Student: The target is the ferric uptake regulation protein from bacteria: MQIDALKILFAQSGLKFTNQRYLVYKAMVEARDHPSAETVWRRVRESAPAISLDTVYRTLASLEARGLVTRVPGGAEESRFDGDASPHHHLVCLQCGGIEDFVMLGAGLADLPPEVAAWGRVRDAQVLVRGVCRRCLGL

The starting design is a 69-residue minibinder: SRIARQLQAIADFFGVRADVRVEERGGFIDVTVDLDQTHPKVRPARIVIGHHLRLLQAADPRIRVLPPR

Folding the sequences together gives this model.
């Protein structure tokens, strides 16, 4: 019933549908944090205890190649992933490594400096804000 | 339409009420999706619908996504 809608999405993306891939994708679109592959694996194991970390990593890479997830900065040693591929920006705490999304009102691509337009055709742009979050500042 | 049924099926998968409109205008196919913003699964529904719309647009450049009312 409900799973058929996602089979259509997978087919359109060129990714063959499997239950394990579905569970990884679902975990990504439902996540409100920016999990690592290991964190996704731990979460998916609750529903699919036999899934390997390697399968999770390969699935995330396949989803990324098809624009269904993106990699975001997280920590020095691991990739973090974002299931929301729509345009948005990131706040990164340099102290705890926390990542939050934000939407920037206004300007966007139209206000880019002239050297960017002279460089080539812009397809997207993202703002990455780095600092120390409220919790780490003790506020 | 086929587009509307596919998008409605995604909303139904998450249990989120949706008003999906697909209209042909001036050689384009205009798509609007209004989701129940109060539903606890509106965010994952929006994300999956966004993925589907982006894939549809890549396959058919006549498709335009309009903001909800």
């Amino acid at each position: 019933m409900q799973i058929d809608a996602l089979k259509i999405l997978f087919a359109q993306s060129g990714l063959k549908f499997t239950n394990q891939r579905y569970l990884v994708y679902k975990a990504m679109v439902e996540a409100r944090d920016h999990p690592s592959a290991e964190t996704v694996w731990r979460r998916v194991r609750e529903s699919a205890p036999a899934i390997s970390l390697d399968t999770v990593y390969r699935t995330l890479a396949s989803l990324e190649a098809r624009g269904l997830v993106t990699r975001v900065p997280g920590g020095a040693e691991e990739s973090r992933f974002d299931g929301d591929a729509s345009p948005h920006h990131h706040l990164v705490c340099l102290q705890c490594g926390g990542i939050e999304d934000f939407v920037m009102l206004g300007a966007g691509l139209a206000d880019l400096p002239p050297e960017v337009a002279a460089w080539g055709r812009v397809r997207d742009a993202q703002v990455l804000v780095r600092g120390v979050c409220r919790r780490c500042l003790g506020l | 339409s086929r587009i509307a049924r596919q998008l409605q099926a995604i909303a139904d998968f998450f249990g989120v009420r949706a008003d999906v409109r697909v209209e042909e205008r001036g050689g384009f196919i205009d798509v609007t999706v209004d989701l129940d913003q109060t539903h606890p699964k509106v965010r994952p529904a929006r994300i999956v619908i966004g993925h589907h719309l982006r894939l549809l647009q890549a396959a058919d450049p006549r498709i335009r996504v309009l903001p909800p009312r």

Where do they meet?

Tutor: Binder helix 2 lies across a hydrophobic patch formed by target L9, Y25, V29 and L68, bordered by polar Q12, E30 and D84. Helix 1 covers the target's N-terminal end. Every structure and binding effect here is a computational prediction, not a measurement.

Student: Take A to I at position 9, R to L at 46 and V to A at 48. In helix 1, A9 grazes target A5. In helix 2, R46 forms a salt bridge with target D84, and V48 rests on target Y25 and V29. Beneficial, detrimental or neutral?

Tutor: Strongly detrimental, by prediction, so the start remains our reference, the design we build on. The variant cannot be placed reliably on the target. Lost hydrophobic bulk or charge pairing may contribute, but no mutation is isolated.

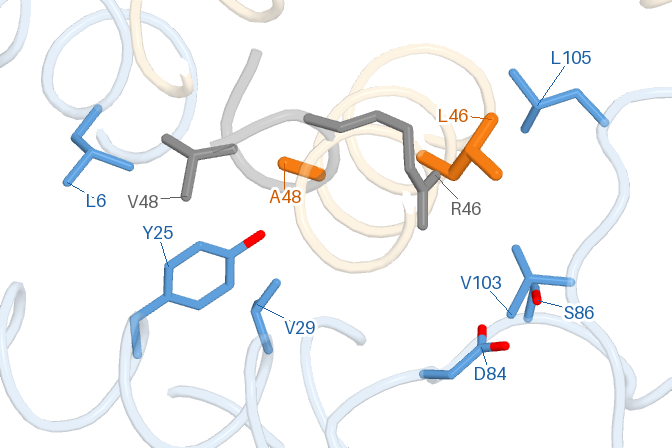
V to A at 48 and R to L at 46 near target Y25, V29 and D84, with old side chains gray, new ones orange and target residues blue. In every panel, a dashed line is a polar contact in that particular model; the description keeps to bonds found in a majority of the models.

Student: In helix 2, H52 touches target L9. Does H to M at position 52 weaken or strengthen the association?

Tutor: It strengthens the predicted association, and this variant becomes the reference. M52 reaches target I8, L9 and Q12, while binder R46 and R54 gain hydrogen bonds to target S86 and the A85 backbone, respectively. A side chain more hydrophobic than histidine probably suits this largely nonpolar spot.

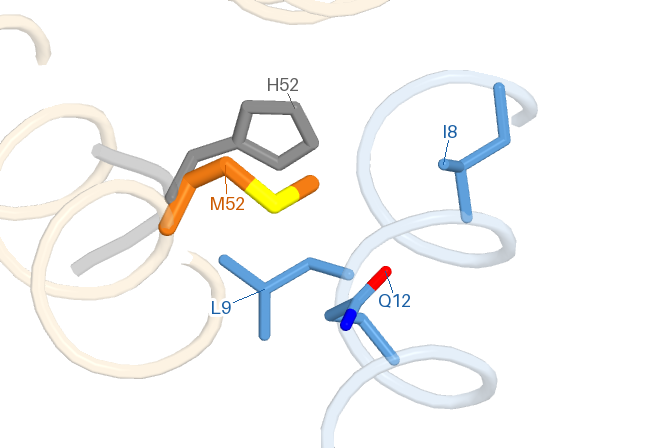
H to M at 52, with target I8, L9 and Q12.

Student: I only have budget for improvements. Does F to M at position 13, L to K at 55 and L to W at 56 qualify? F13 contacts target Q2, I3 and L6; L55 covers target L9, Q12, S13 and L68; L56 meets target Q12.

Tutor: It doesn't; predicted binding falls sharply. M13 shifts toward target M1, D4, A5 and I8, K55 loses target L9 and L68, and W56 only skims target Q12. Binder V48 loses its packing too. A charge on the hydrophobic patch and a missing aromatic ring are both plausible causes.

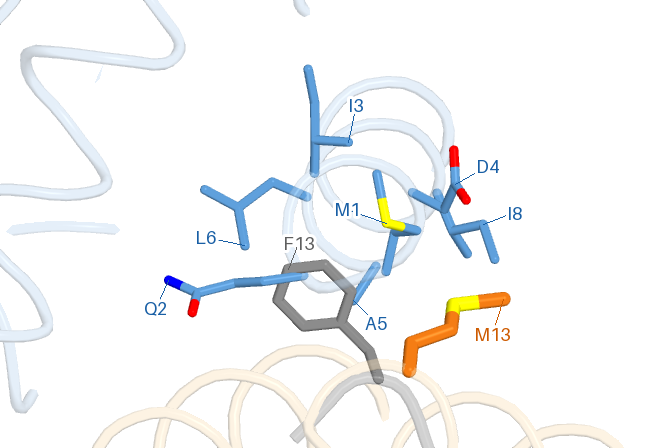
F to M at 13, with target residues M1 through L6 and I8.

Student: Late in helix 2, A59 just brushes target Q12. What consequence does A to E at position 59 have?

Tutor: Essentially none for predicted binding, so the reference stays. E59 hydrogen-bonds to target Q12, but that bond may do little more than replace bonds to water.

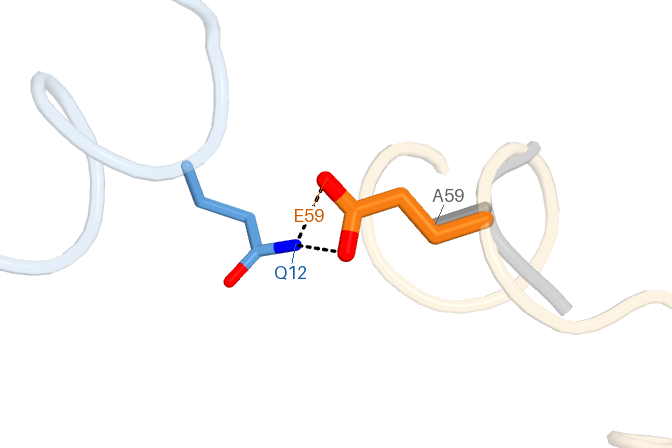
A to E at 59, with target Q12.

Student: Binder R43 hydrogen-bonds to the backbone of target V29 and A31 and lies against the similarly charged target R32. What does R to Y at position 43 do to the strength of the complex?

Tutor: Nothing notable is predicted. Y43 rests against target R32 without those hydrogen bonds. Relief from charge repulsion may offset their loss.

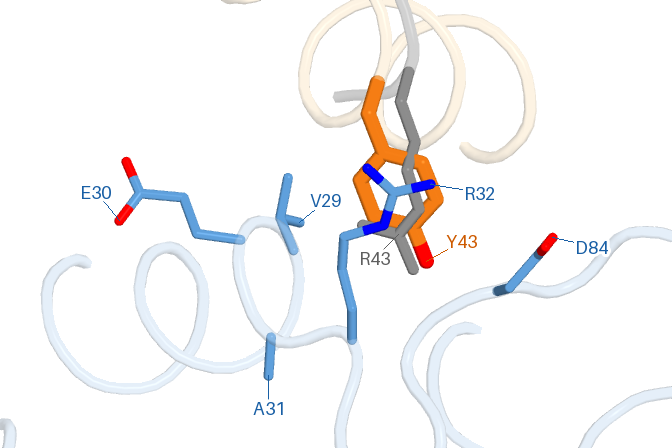
R to Y at 43, with target V29, A31 and R32.

Student: Early in helix 1, R2 hardly reaches target Q12. Does binding survive R to D at position 2 intact?

Tutor: Yes, it is expected to. D2 makes no lasting target contact, so the position seems too peripheral for a charge reversal to matter.

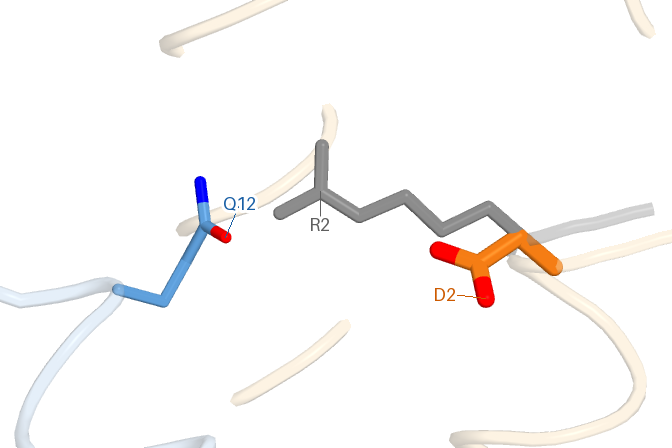
R to D at 2, with target Q12.

Student: Choose a label for F to N at position 13, H to F at 51 and L to H at 55. F13 covers the target's N-terminal end and L55 its L9 patch. H51 nestles against target Y25 and L68, hydrogen-bonding to Y25 and the backbone of L68 and G83.

Tutor: Detrimental, by a large predicted margin, with no dependable binding arrangement. Two hydrophobic contacts turn polar while position 51 loses its hydrogen-bonding groups, and any of these could be responsible.

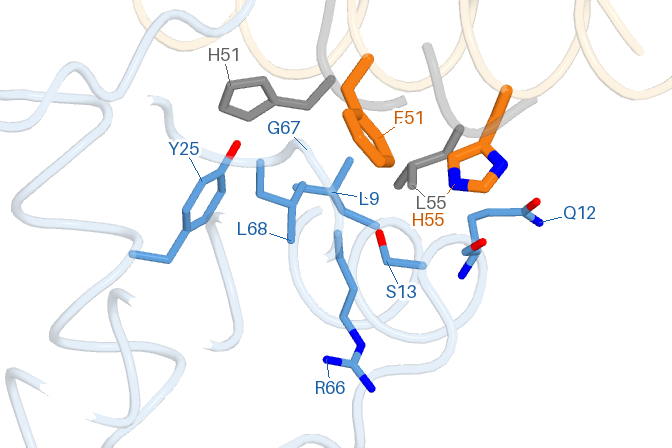
H to F at 51 and L to H at 55, with target L9, Q12, Y25 and L68.

Student: Consider Q to R at position 37, P to E at 44 and H to N at 51. Loop residue Q37 has no stable target contact, P44 grazes target V29, and H51 bonds to target Y25, L68 and G83. Weaker or stronger?

Tutor: Neither, as modelled. R37 stays unengaged, and E44 lies against target V29 and E30. N51 keeps the hydrogen bonds to target Y25 and the L68 backbone, suggesting that an amide can do much of histidine's job.

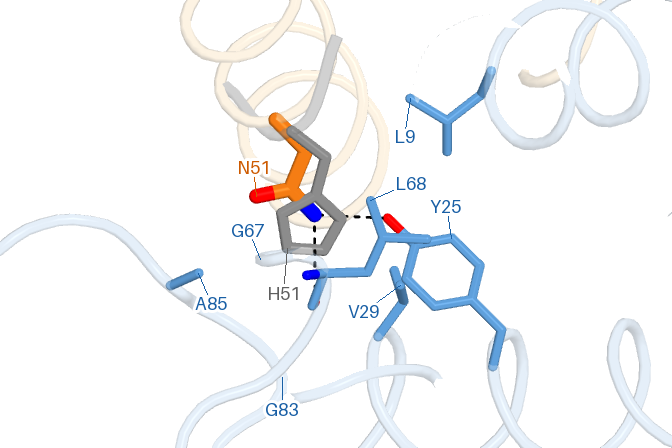
H to N at 51, with target Y25, L68 and G83.

Student: Binder M52 contacts target I8, L9 and Q12. Does M to Y at position 52 earn a place in my budget?

Tutor: It doesn't; predicted binding is flat. Y52 still covers target I8 and L9, so its ring apparently supplies comparable nonpolar surface.

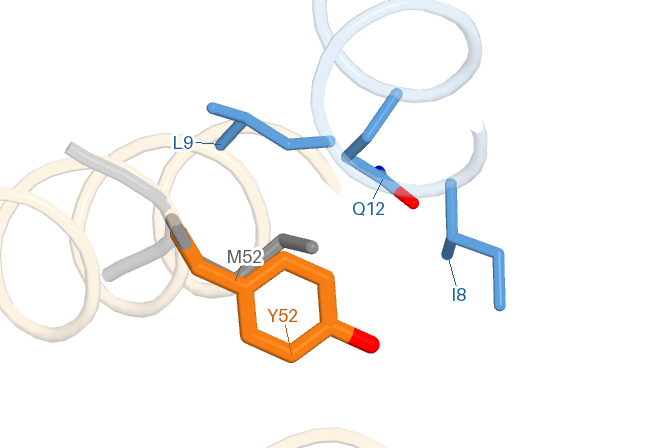
M to Y at 52, with target I8, L9 and Q12.

Student: What follows from H to L at position 51, M to F at 52 and R to H at 54? H51 bonds to target Y25 and nearby backbone, M52 sits by target L9, and R54 touches target G67 and bonds to the A85 backbone.

Tutor: Predicted binding becomes much weaker, and the placement is too uncertain to read contacts from. Leucine cannot make the side-chain hydrogen bonds of position 51, which is a reasonable suspect, though the other mutations may share the blame.

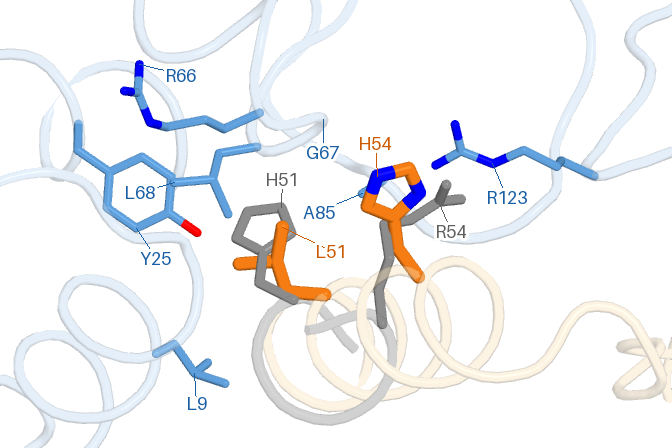
H to L at 51 and R to H at 54, with target Y25, G67, L68 and A85.

Student: Binder L56 leans on target Q12. What does L to I at position 56 do to the complex?

Tutor: Nothing notable to its computed strength. I56 makes only faint contact with target Q12, so close packing here probably contributes little.

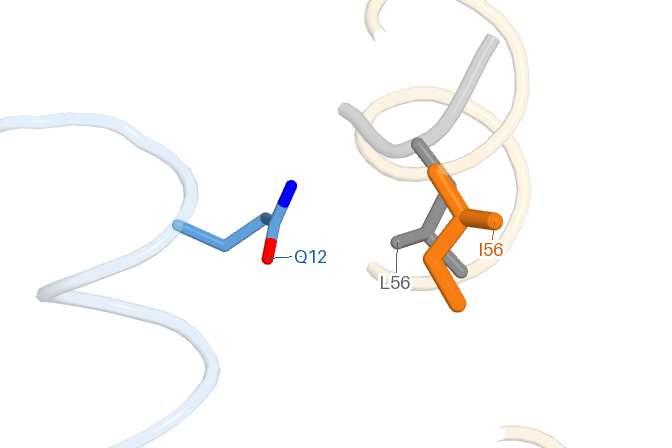
L to I at 56, with target Q12.

Student: Does binding survive I to L at position 10, L to A at 55 and L to Y at 56? I10 skims target A5, L55 spans target L9, Q12, S13 and L68, and L56 meets target Q12.

Tutor: No, it is predicted to weaken. L10 settles against target A5 and Y56 keeps target Q12, but A55 retains only that same Q12. Alanine's short reach across the hydrophobic patch is the likeliest cause, although it isn't tested alone.

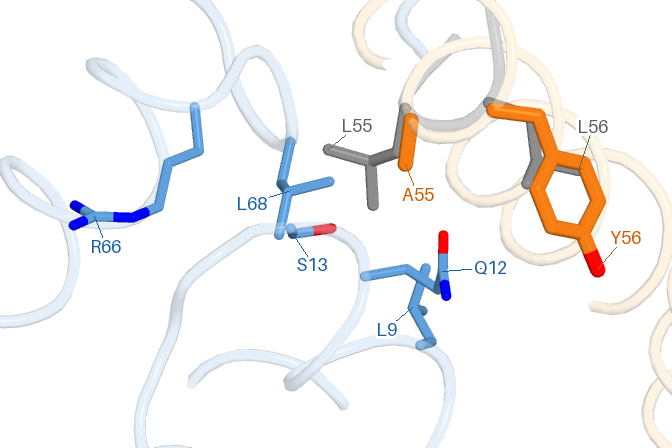
L to A at 55 and L to Y at 56, with target L9, Q12, S13 and L68.

Student: In helix 2, I47 lies against target V29 and D84. Which label fits I to L at position 47?

Tutor: Neutral, in the prediction. L47 keeps both contacts, as suits a similar hydrophobic side chain. Binder R46 loses its salt bridge to target D84, which suggests that pairing is dispensable.

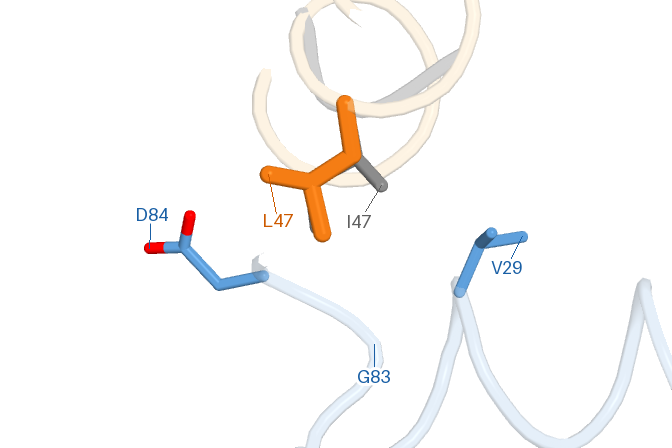
I to L at 47, with target V29, G83 and D84.

Student: Back to binder M52, on target I8, L9 and Q12. Does M to L at position 52 weaken or strengthen the association?

Tutor: It is predicted to do neither. L52 keeps target L9 and Q12. Methionine, tyrosine and leucine all put nonpolar surface against target L9, which may be the main requirement.

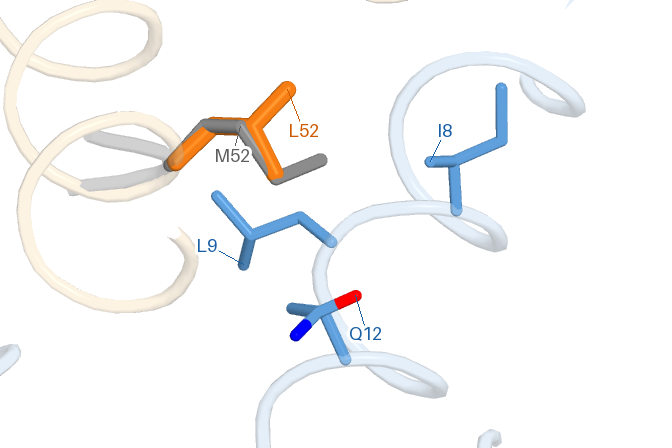
M to L at 52, with target I8, L9 and Q12.

Student: Is A to P at position 9, P to L at 44 and I to R at 47 worth my budget? A9 and P44 lightly touch target A5 and V29, respectively, and I47 rests on target V29 and D84.

Tutor: No; computed binding goes down. P9 still grazes target A5, L44 meets target V29 and E30, and R47 bonds to the backbone of target M28, V29 and A31. Binder Q6 loses target I8, and R46 its salt bridge. Proline may distort helix 1, or partly burying arginine may cost more than its bonds repay.

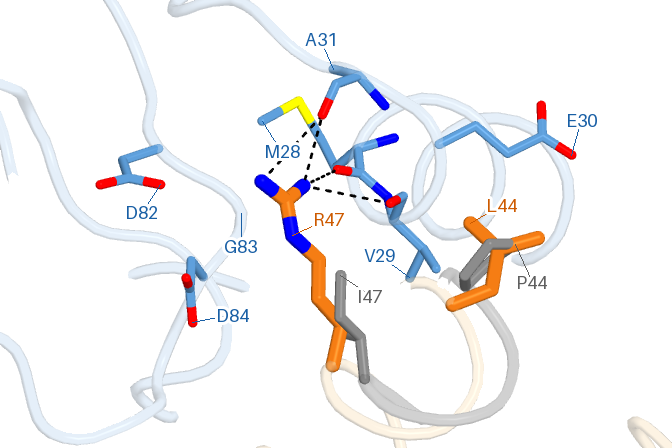
I to R at 47 and P to L at 44, with target M28, V29, E30, A31 and D84.

Student: What is the consequence of F to W at position 14, V to I at 20 and A to E at 59? Neither F14 in helix 1 nor V20 in strand 1 consistently touches the target, and A59 brushes target Q12.

Tutor: Predicted binding becomes stronger, and all three mutations enter the reference. W14 reaches target V29 and hydrogen-bonds to E30, while binder F13 gains target Y22 and K26. I20 stays unengaged, and E59 bonds to target Q12 but is neutral alone. Tryptophan, with its larger ring and NH donor, is the probable contributor, though no variant isolates it.

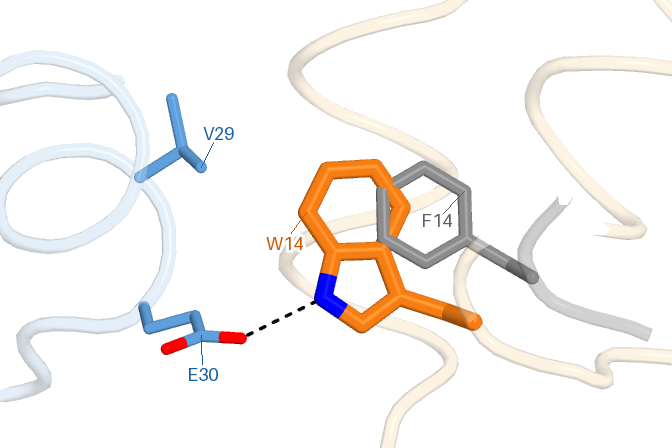
F to W at 14, with target V29 and E30.

Student: Binder F13 now contacts target Q2, I3, L6, Y22 and K26. What does F to Y at position 13 do to the strength of the complex?

Tutor: Nothing notable, as modelled. Y13 keeps those contacts, adds target M1 and hydrogen-bonds to target Y22. The shared ring presumably does most of the work.

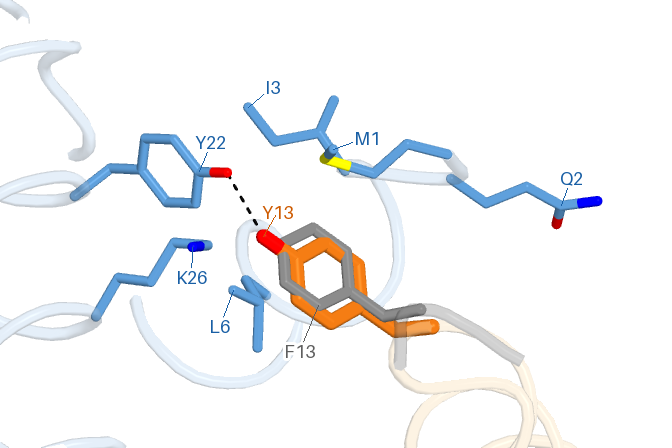
F to Y at 13, with target I3, L6, Y22 and K26.

Student: Does binding survive D to L at position 12, K to R at 41 and I to L at 47? D12 skims target Q2, loop residue K41 skims target E30, and I47 sits on target V29 and D84.

Tutor: Yes, predicted binding is intact. L12 remains marginal, R41 has no persistent contact, and L47 keeps target D84. Two mutations are peripheral and one conservative, which may explain the tolerance. Binder R46 again loses its salt bridge without evident cost.

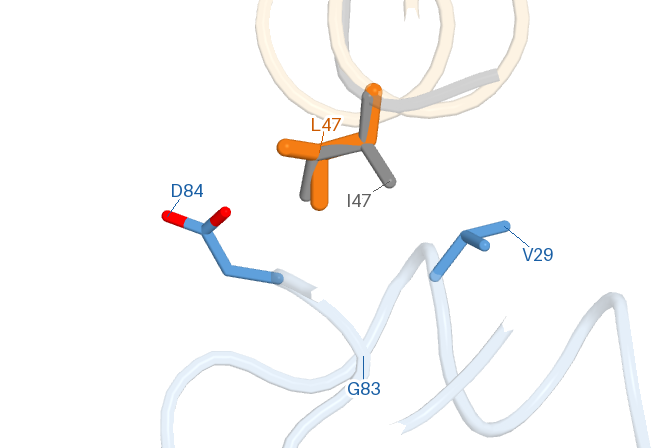
I to L at 47, with target V29, G83 and D84.

Student: In this reference, binder A9 rests on target A5. Is A to V at position 9 beneficial, detrimental or neutral?

Tutor: Neutral, by prediction. V9 adds target I8 while binder M52 loses it, so packing seems merely redistributed.

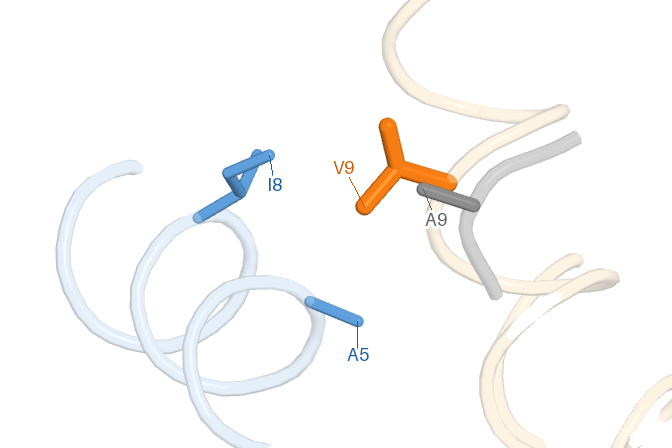
A to V at 9, with target A5 and I8.

Student: Which design comes out best overall?

Tutor: The one carrying H to M at position 52, F to W at 14, V to I at 20 and A to E at 59. It is predicted to bind far better than the start, with a confidently modelled interface: SRIARQLQAIADFWGVRADIRVEERGGFIDVTVDLDQTHPKVRPARIVIGHMLRLLQAEDPRIRVLPPR

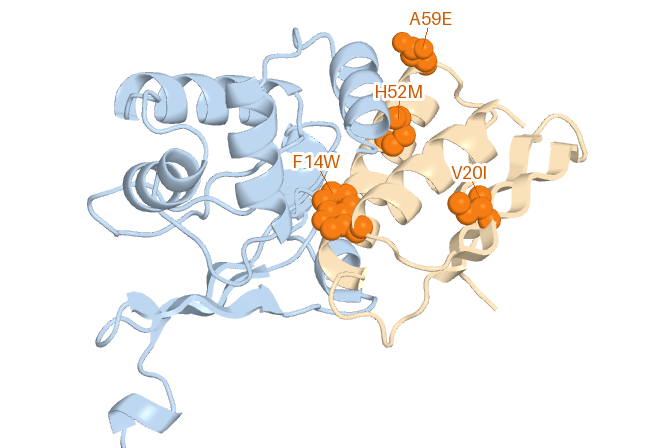
The whole final complex, with the target pale blue, the binder pale orange and side chains that differ from the start as orange spheres.

Student: So what does this target want from a binder?

Tutor: The predictions favor a helix with a hydrophobic face: isoleucine or leucine at 47 near target V29 and D84, valine at 48 on target Y25 and V29, and leucine at 55 by target L9. The clearest evidence is at 52, where methionine beats histidine, and leucine or tyrosine does about as well as methionine. Amid that face, they favor histidine or asparagine at 51 to hydrogen-bond with target Y25. On helix 1, they favor phenylalanine or tyrosine at 13 and probably tryptophan at 14, reaching target V29 and E30.

Single mutations at binder positions 2, 9, 43, 56 and 59 change little. Avoid small or polar residues at 55, nonpolar ones at 51, losing the ring at 13, shrinking 48, arginine at 47 and proline within helix 1, remembering that each of these warnings comes from variants with several mutations.